Nanobody substitutions at a NIPSNAP surface

A tyrosine on a strand of the NIPSNAP protein stood out at this site, offering both an aromatic face and a hydrogen-bonding hydroxyl near helices bearing leucine, valine and cysteine. All structures here were computer models, and every effect on binding was predicted from them, not measured.

Target sequence: MLHLMYLYKPTLRARRDLTAFWQWVSDRDKWFYGRLSMAQNKRWYIRTVGEDDYCLEHYVSFADSEALGEYCKSVVELCEGPEWSNRYIEQQDWWDIMDYRLLTDAPLPVN

Starting nanobody: QVQLQESGGGLVQPGGSLRLSCAASGTTFRPLLMGWYRQAPGKERELVASILDDSITFYAESVEGRFTISRDNVKNTLYLQMNSLKPEDTAMYYCRDFLSNSWGQGTQVTVSS

Structure prediction before any mutation:
């Protein structure tokens, strides 16, 4: 399987009102993944390392590169859709996008 | 946060080639999903090509087989190789980071004899 990891850092506004932040995350998650049936095993984790490392790790999985390709096409279509501008502006109030990773299952074949 | 700067546009004869570059900065990580758009005078901006990381690509039908999107993750630079250029490819070309909704300022490509 292939996996995307998203790393988000909540803003100061988000950290001052975590109830509103998690309500927003839940609503956005439903909207973003609402038509993305190729996206499997969606998971959210909170990093707790050191004093102030409140970052979110979000994982989503895909059966193969074809499924990831369909996800890519669907995300591009979503970004061209009527809701994206408002959702993007809204997202800036709540978190910063810190990183992305594309991962595959371990172990890799050894020749 | 992500800042994008296009380069490599210019004037070229039909059948010629150009390579566009888009340097990404203002971030400690590389963008995941990027693309090239173009806008001809009096027309709406249209997607030309997109790439996820450095391997999964999509092309508009009008450019498939002639244009190649690629990127160098070490230099954090997106490329568009444009071959067999036609007058109808004349447009301002923009790079975009989809998930951060960041756009470059554009680079002009003019194909005329």
């Amino acid at each position: 399987m292939l996996h995307l990891m998203y790393l988000y850092k909540p803003t100061l506004r988000a950290r001052r009102d975590l109830t509103a932040f998690w309500q927003w995350v839940s609503d956005r998650d439903k909207w973003f993944y609402g038509r993305l049936s190729m996206a499997q095993n969606k998971r959210w984790y909170i990093r707790t390392v050191g004093e102030d490392d409140y970052c979110l790790e979000h994982y989503v999985s895909f059966a193969d590169s074809e499924a990831l390709g369909e996800y890519c096409k669907s995300v591009v279509e979503l970004c061209e859709g009527p809701e994206w501008s408002n959702r993007y502006i809204e997202q800036q109030d709540w978190w910063d996008i810190m990183d992305y990773r594309l991962l595959t299952d371990a172990p890799l074949p050894v020749n | 946060q992500v800042q994008l700067q296009e380069s490599g546009g210019g004037l070229v004869q039909p059948g010629g080639s150009l390579r566009l570059s888009c340097a990404a900065s203002g971030t400690t990580f590389r963008p995941l999903l990027m693309g090239w758009y173009r806008q001809a005078p009096g027309k709406e901006r249209e997607l030309v090509a997109s790439i996820l990381d450095d391997s999964i690509t999509f092309y508009a039908e009008s450019v498939e087989g002639r244009f190649t999107i690629s990127r160098d993750n070490v230099k954090n630079t997106l490329y568009l190789q444009m071959n067999s250029l036609k007058p109808e490819d004349t447009a301002m070309y923009y790079c975009r980071d989809f998930l951060s909704n960041s756009w470059g300022q554009g680079t002009q490509v003019t194909v005329s004899s």

Numbering is sequential along each chain. Each step altered the binder and was compared with the parent sequence, the best design up to then.

Step 1 combined p.Phe29Gln and p.Leu32Phe in CDR1 with p.Leu52Met in CDR2. The original residues touched target Ile97 through Tyr100, Tyr100 and Cys72, respectively. The variant was predicted to bind worse. Although binder Phe32 added target Leu4 and Met52 added Leu68, the glutamine kept only Met98 and Asp99, perhaps covering the strand too poorly.

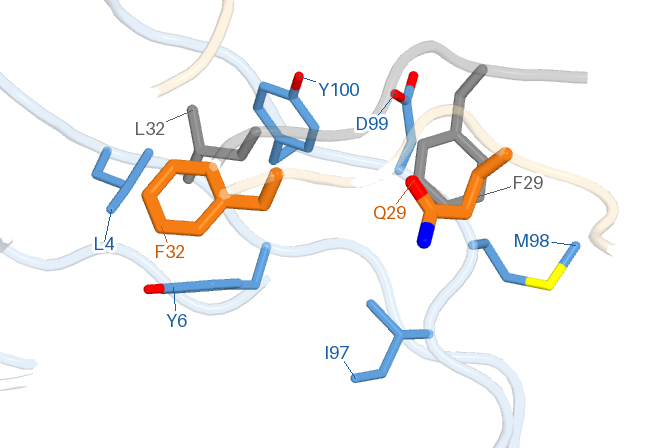
Binder p.Leu32Phe and p.Phe29Gln, old side chains gray and new orange, near target Leu4 and Ile97 through Tyr100 in blue. Dashes in these pictures mark polar contacts in a single prediction; the text counts only contacts that most of the models share.

Step 2 made p.Pro31Ile, p.Leu33Met and p.Phe98Ser. The proline had grazed target Tyr100, the leucine covered Val75 and Val76, and the CDR3 phenylalanine covered Val76 and Cys79. Predicted binding was far worse. No reliable pose emerged, possibly because nonpolar packing on that helix was disrupted.

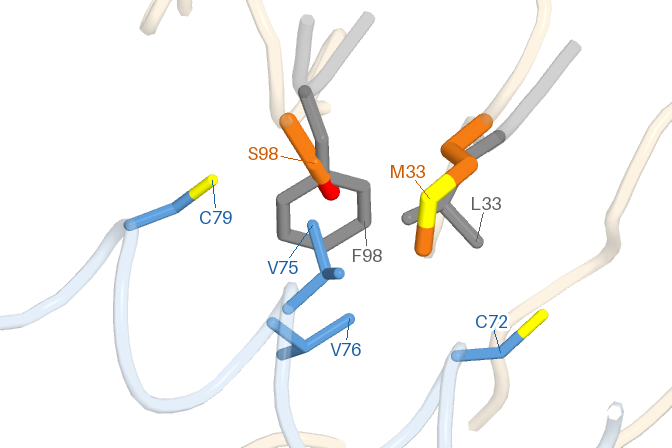
Binder p.Leu33Met and p.Phe98Ser near target Val75, Val76 and Cys79.

In step 3, p.Phe29Leu replaced the ring lying along the target strand, while p.Pro31Leu and p.Thr57Ile altered residues with little or no contact. This design was predicted to bind worse. Binder Leu29 lost target Ile97 and the other two made no lasting contact, leaving the cause unclear.

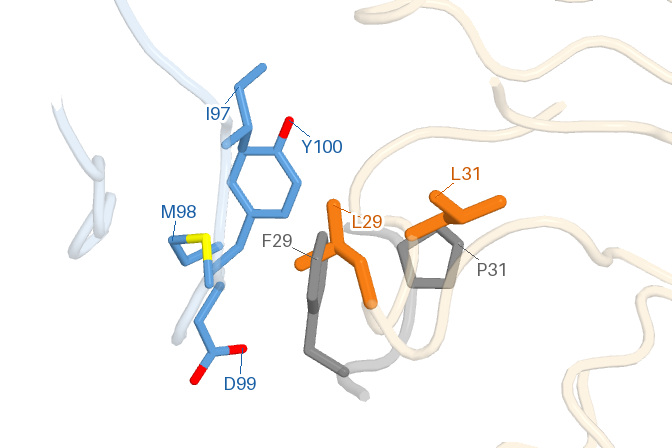
Binder p.Phe29Leu and p.Pro31Leu beside target Ile97 through Tyr100.

Step 4 introduced p.Ile56Glu, p.Phe98Ser and p.Leu99Lys where the binder had touched target Leu68, Val76 with Cys79, and Tyr100, respectively. Binding was predicted to be much worse, and the binder could not be placed confidently. Burying polar or charged groups against these largely nonpolar partners was probably costly.

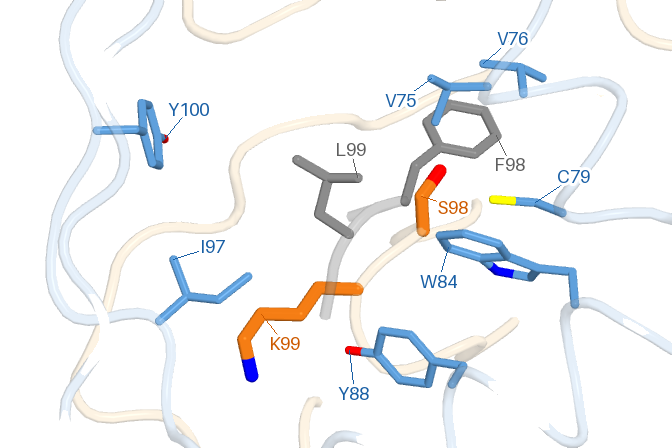
Binder p.Leu99Lys and p.Phe98Ser near target Val76, Cys79 and Tyr100.

Step 5 paired p.Leu33Thr with p.Phe98Tyr, changing the cover over target Val75, Val76 and Cys79. The pair was predicted to bind far worse, with no dependable pose. Threonine may have been too short and polar for the valines, though neither substitution was isolated.

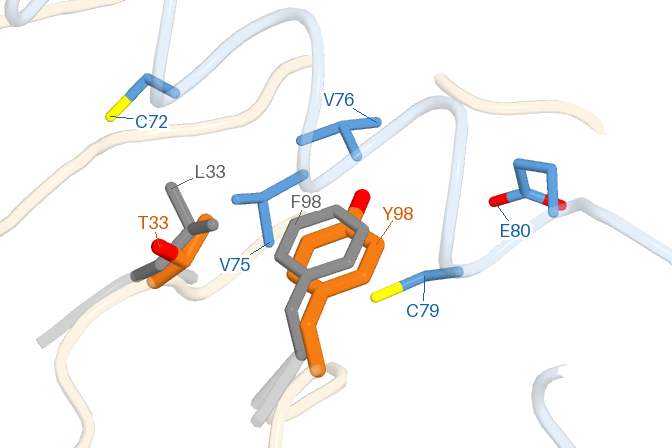
Binder p.Phe98Tyr and p.Leu33Thr facing target Val75, Val76 and Cys79.

Step 6 changed CDR3 through p.Phe98Val, p.Leu99Trp and p.Asn101Phe, at contacts with target Val76 and Cys79, Tyr100, and Tyr88, respectively. The prediction was for far worse binding. No pose could be trusted; shrinking one side chain while enlarging two may have spoiled the loop's fit.

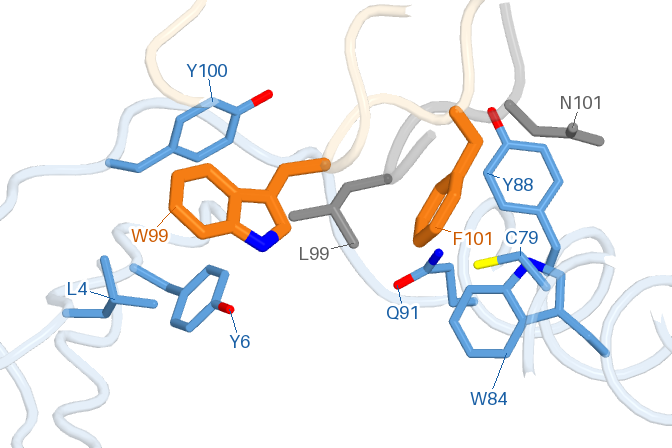
Binder p.Leu99Trp and p.Asn101Phe near target Trp84, Tyr88 and Tyr100.

Step 7 made p.Leu52Ile and p.Ser100Val. The leucine had rested on target Cys72, and the serine's backbone had hydrogen-bonded to target Tyr88. Predicted to bind better, this became the parent sequence. In a shifted pose, binder Ile52 touched target Gly69 and Cys72, and binder Val100 met target Ile97, Asp99 and Tyr100. Binder Thr28 and Phe29 engaged target Arg101, the phenylalanine leaving Ile97 and Met98. The new packing plausibly outweighed the losses, which included binder Arg96's hydrogen bond to target Cys79.

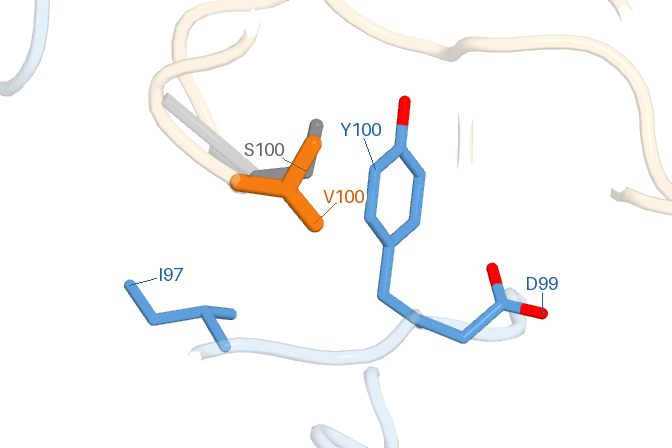
Binder p.Ser100Val beside target Ile97, Asp99 and Tyr100, with the old binder laid onto the new pose.

Step 8 brought p.Phe29Met, p.Leu33Met and p.Asp97Leu. The phenylalanine had touched target Arg101, the leucine Cys72 and both valines, and the aspartate had hydrogen-bonded to target Tyr100. The variant was predicted to bind far worse and lacked a reliable pose. A leucine side chain cannot supply the aspartate's hydrogen bond, which may have contributed.

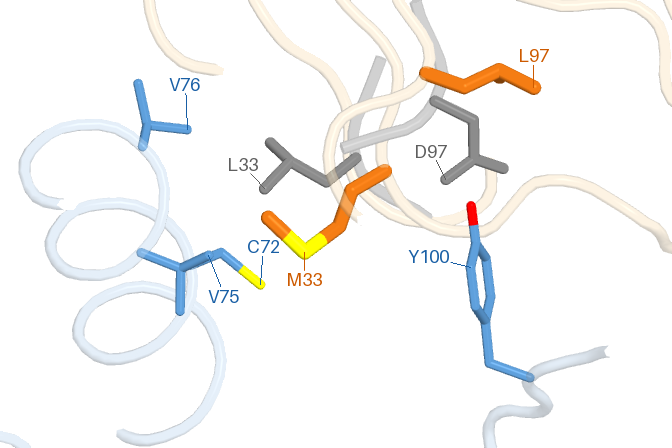
Binder p.Leu33Met and p.Asp97Leu near target Cys72, Val75, Val76 and Tyr100.

Step 9 joined p.Phe29Ile, at the contact with target Arg101, to p.Leu32Phe. That leucine had touched target Leu4, Leu68, Cys72 and Tyr100, its backbone hydrogen-bonding to the tyrosine. Much worse binding was predicted. The pose moved, the isoleucine met target Met98, and binder Phe32 lacked both the Leu68 contact and the hydrogen bond, suggesting that a ring fitted poorly there.

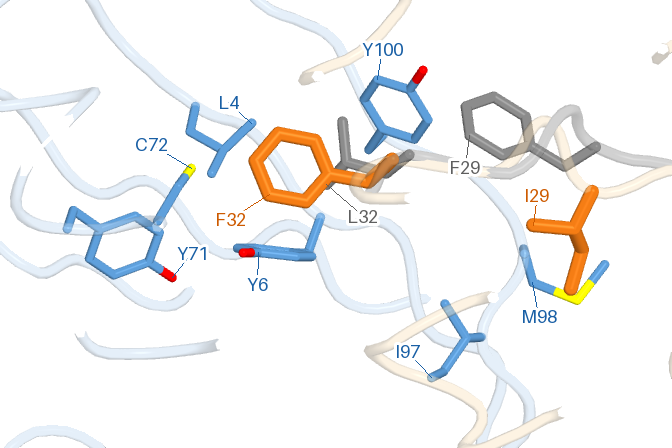
Binder p.Leu32Phe and p.Phe29Ile near target Leu4, Met98 and Tyr100, with the old binder laid onto the new pose.

In step 10, p.Ile52Leu and p.Arg96Lys replaced residues lying against target Gly69 and Cys72, and against Cys79, respectively. The result was predicted to bind far worse. The leucine met target Leu68 and Cys72, the lysine held no steady contact, and the shifted binder lost its CDR1 contacts with target Arg101. Exact shape apparently mattered even with charge and hydrophobicity preserved.

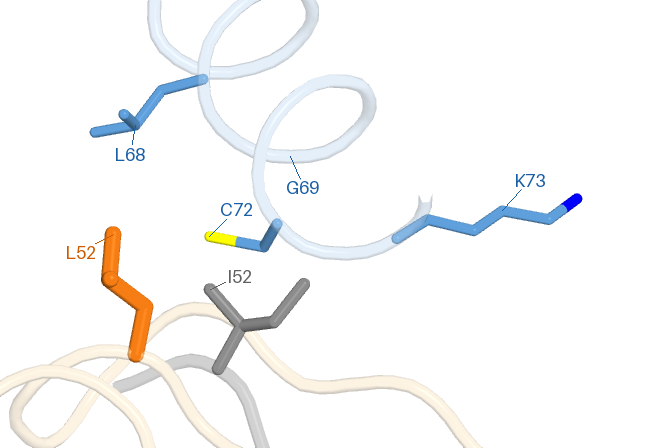
Binder p.Ile52Leu beside target Leu68, Gly69 and Cys72.

Step 11 made p.Phe98Tyr, over target Val76 and Cys79, and p.Val100Leu, over target Ile97, Asp99 and Tyr100. Predicted binding was essentially unchanged, and the parent sequence stayed. Both residues kept their partners and the tyrosine added target Val75, while binder Thr28 lost its hydrogen bond. This tolerance pointed toward p.Leu33Thr as the problem in step 5, albeit in a different background.

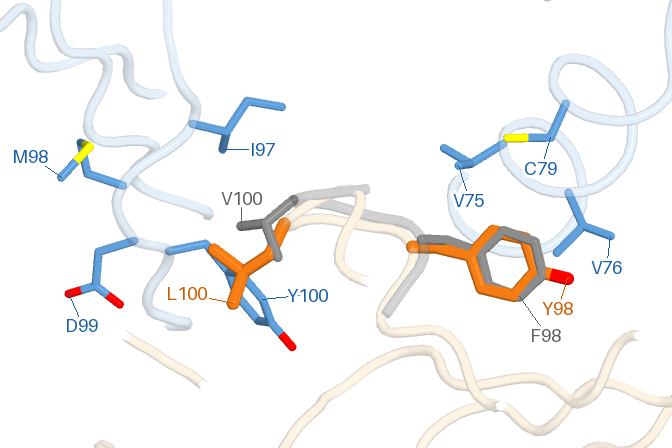
Binder p.Val100Leu and p.Phe98Tyr near target Val76, Cys79, Ile97 and Tyr100.

Step 12 combined p.Thr28Arg, p.Leu32Gly and p.Ile52Pro. The threonine had bonded to target Arg101, the leucine had bridged strand and helix residues, and the isoleucine had touched target Gly69 and Cys72. Binding was predicted to be far worse, without a trustworthy pose. Charge repulsion, lost packing and backbone distortion were all plausible causes.

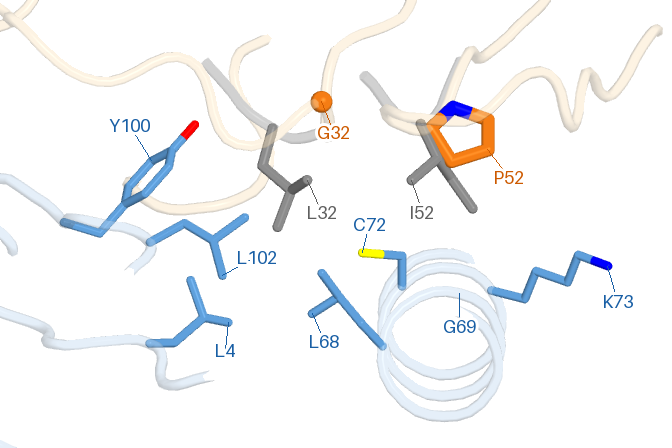
Binder p.Leu32Gly and p.Ile52Pro near target Leu68, Cys72 and Tyr100, with the variant laid onto the earlier pose.

Step 13 introduced p.Thr27Glu, p.Ile52Trp and p.Arg96Trp. The threonine had hydrogen-bonded to target Asp99, and the others lay against target Gly69, Cys72 and Cys79. This variant was predicted to bind much worse. Its placement was uncertain; glutamate may have repelled the aspartate, and the tryptophans may have crowded the helix.

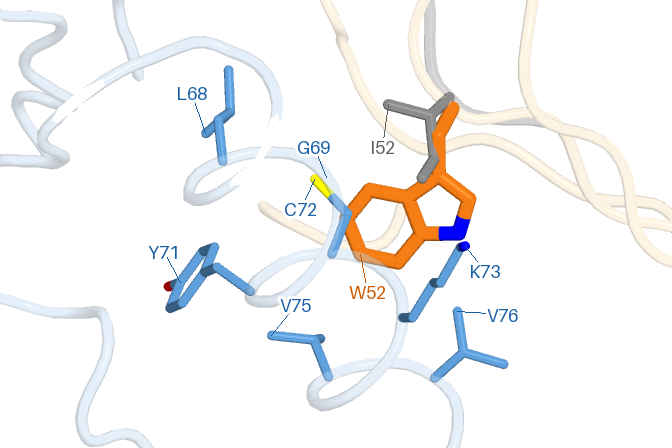
Binder p.Ile52Trp near target Gly69 and Cys72, with the variant laid onto the earlier pose.

Step 14 applied p.Leu32Arg and p.Leu99Met to two leucines whose partners included target Leu4 and Tyr100. Far worse binding was predicted, and no pose was convincing. Placing arginine's charge in this nonpolar patch seemed the likelier cause.

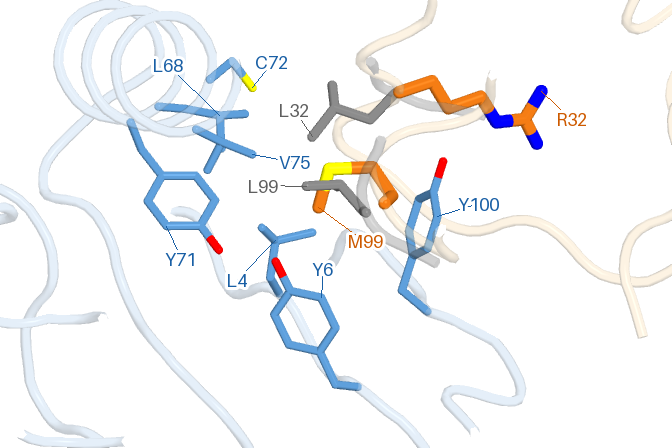
Binder p.Leu99Met and p.Leu32Arg near target Leu4, Val75 and Tyr100, with the variant laid onto the earlier pose.

Step 15 made p.Phe29Leu, p.Ile56Val and p.Val100Gly. The phenylalanine had touched target Arg101, the isoleucine had grazed Lys73, and the valine had covered Ile97, Asp99 and Tyr100. The design was predicted to bind better and became the parent sequence. As the pose shifted, binder Leu29 took over the old valine's partners, while Val56 stayed peripheral. Hydrogen bonds joined the binder's Gly100 backbone to target Tyr88, binder Asn101 to target Trp84, and binder Arg96 to the target's Cys79 backbone. Glycine may have let CDR3 settle against the helices while CDR1 covered the strand.

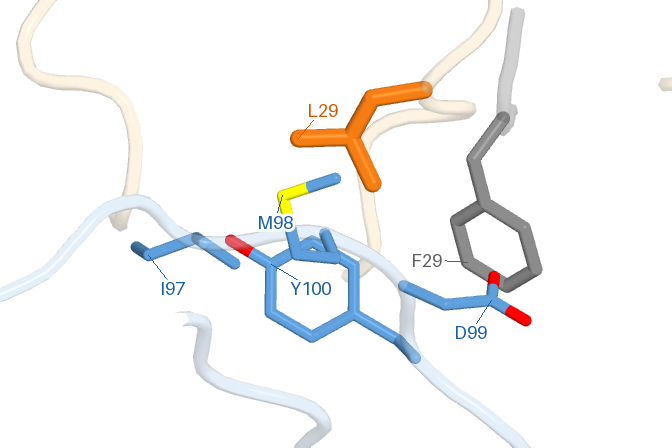
Binder p.Phe29Leu beside target Ile97 through Tyr100, with the old binder laid onto the new pose.

Step 16 combined p.Val56Tyr and p.Phe58Gln, at positions with little or no contact, with p.Gly100Ile, at the backbone bond to target Tyr88. Predicted binding was worse. The tyrosine reached target Lys73 and the isoleucine covered target Ile97 through Tyr100, but binder Leu29 lost its hold there as the pose moved. Binder positions 29 and 100 appeared to compete for one surface.

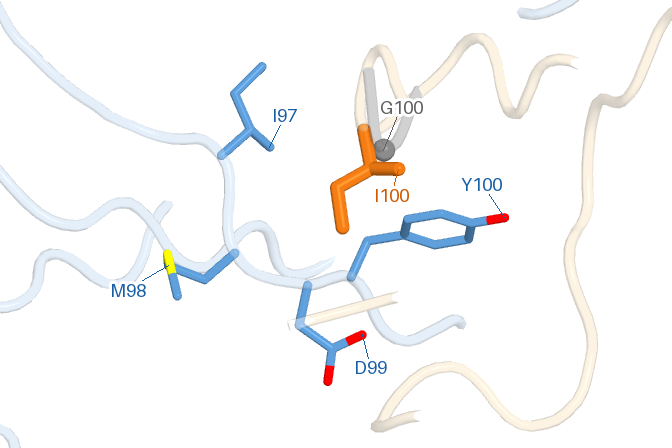
Binder p.Gly100Ile beside target Ile97 through Tyr100, with the old binder laid onto the new pose.

Step 17 made p.Arg30Phe, p.Leu33Val and p.Ile52Leu. The arginine had brushed target Tyr100, the leucine covered Cys72, Val75 and Val76, and the isoleucine touched Leu4, Leu68 and Cys72. The variant was predicted to bind far worse. Binder Phe30 gained a backbone hydrogen bond to target Tyr100, and binder Leu52 traded target Leu4 for Tyr71. Binder Val33 scarcely reached the helix, suggesting it was too short.

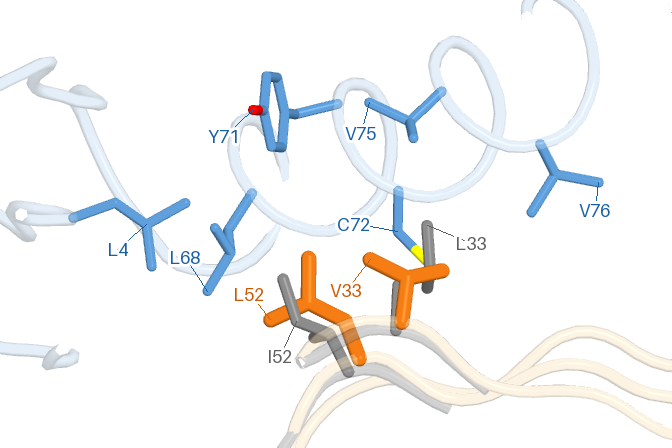
Binder p.Ile52Leu and p.Leu33Val near target Leu68, Cys72, Val75 and Val76.

The best design came from step 15 and carried p.Phe29Leu, p.Leu52Ile, p.Ile56Val and p.Ser100Gly. It was predicted to bind far better than the start, with a confidently modelled interface.

Final nanobody: QVQLQESGGGLVQPGGSLRLSCAASGTTLRPLLMGWYRQAPGKERELVASIIDDSVTFYAESVEGRFTISRDNVKNTLYLQMNSLKPEDTAMYYCRDFLGNSWGQGTQVTVSS

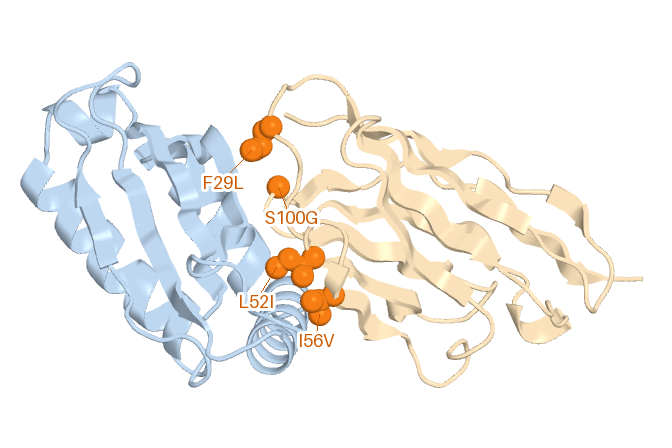
The final complex, target pale blue and binder pale orange, with side chains that differ from the start as orange spheres.

The predictions favored medium-sized aliphatic side chains across this site: binder Leu29 on target Ile97, Asp99 and Tyr100, Leu32 on target Leu4, Tyr6 and Tyr100, Leu99 on target Tyr100, Leu33 on the helical valines, and Ile52 by target Leu68 and Cys72. Binder position 98 suited an aromatic ring over target Val76 and Cys79, and position 100 suited glycine when Leu29 held the strand. Around this core, binder Tyr37, Arg96 and Asn101 hydrogen-bonded to target Glu80, Cys79 and Trp84. The predictions disfavored replacing binder Leu32 or Leu33, putting charge into nonpolar contacts, and adding tryptophan's bulk at the interface. Because substitutions always came in groups, each of these preferences remained an inference.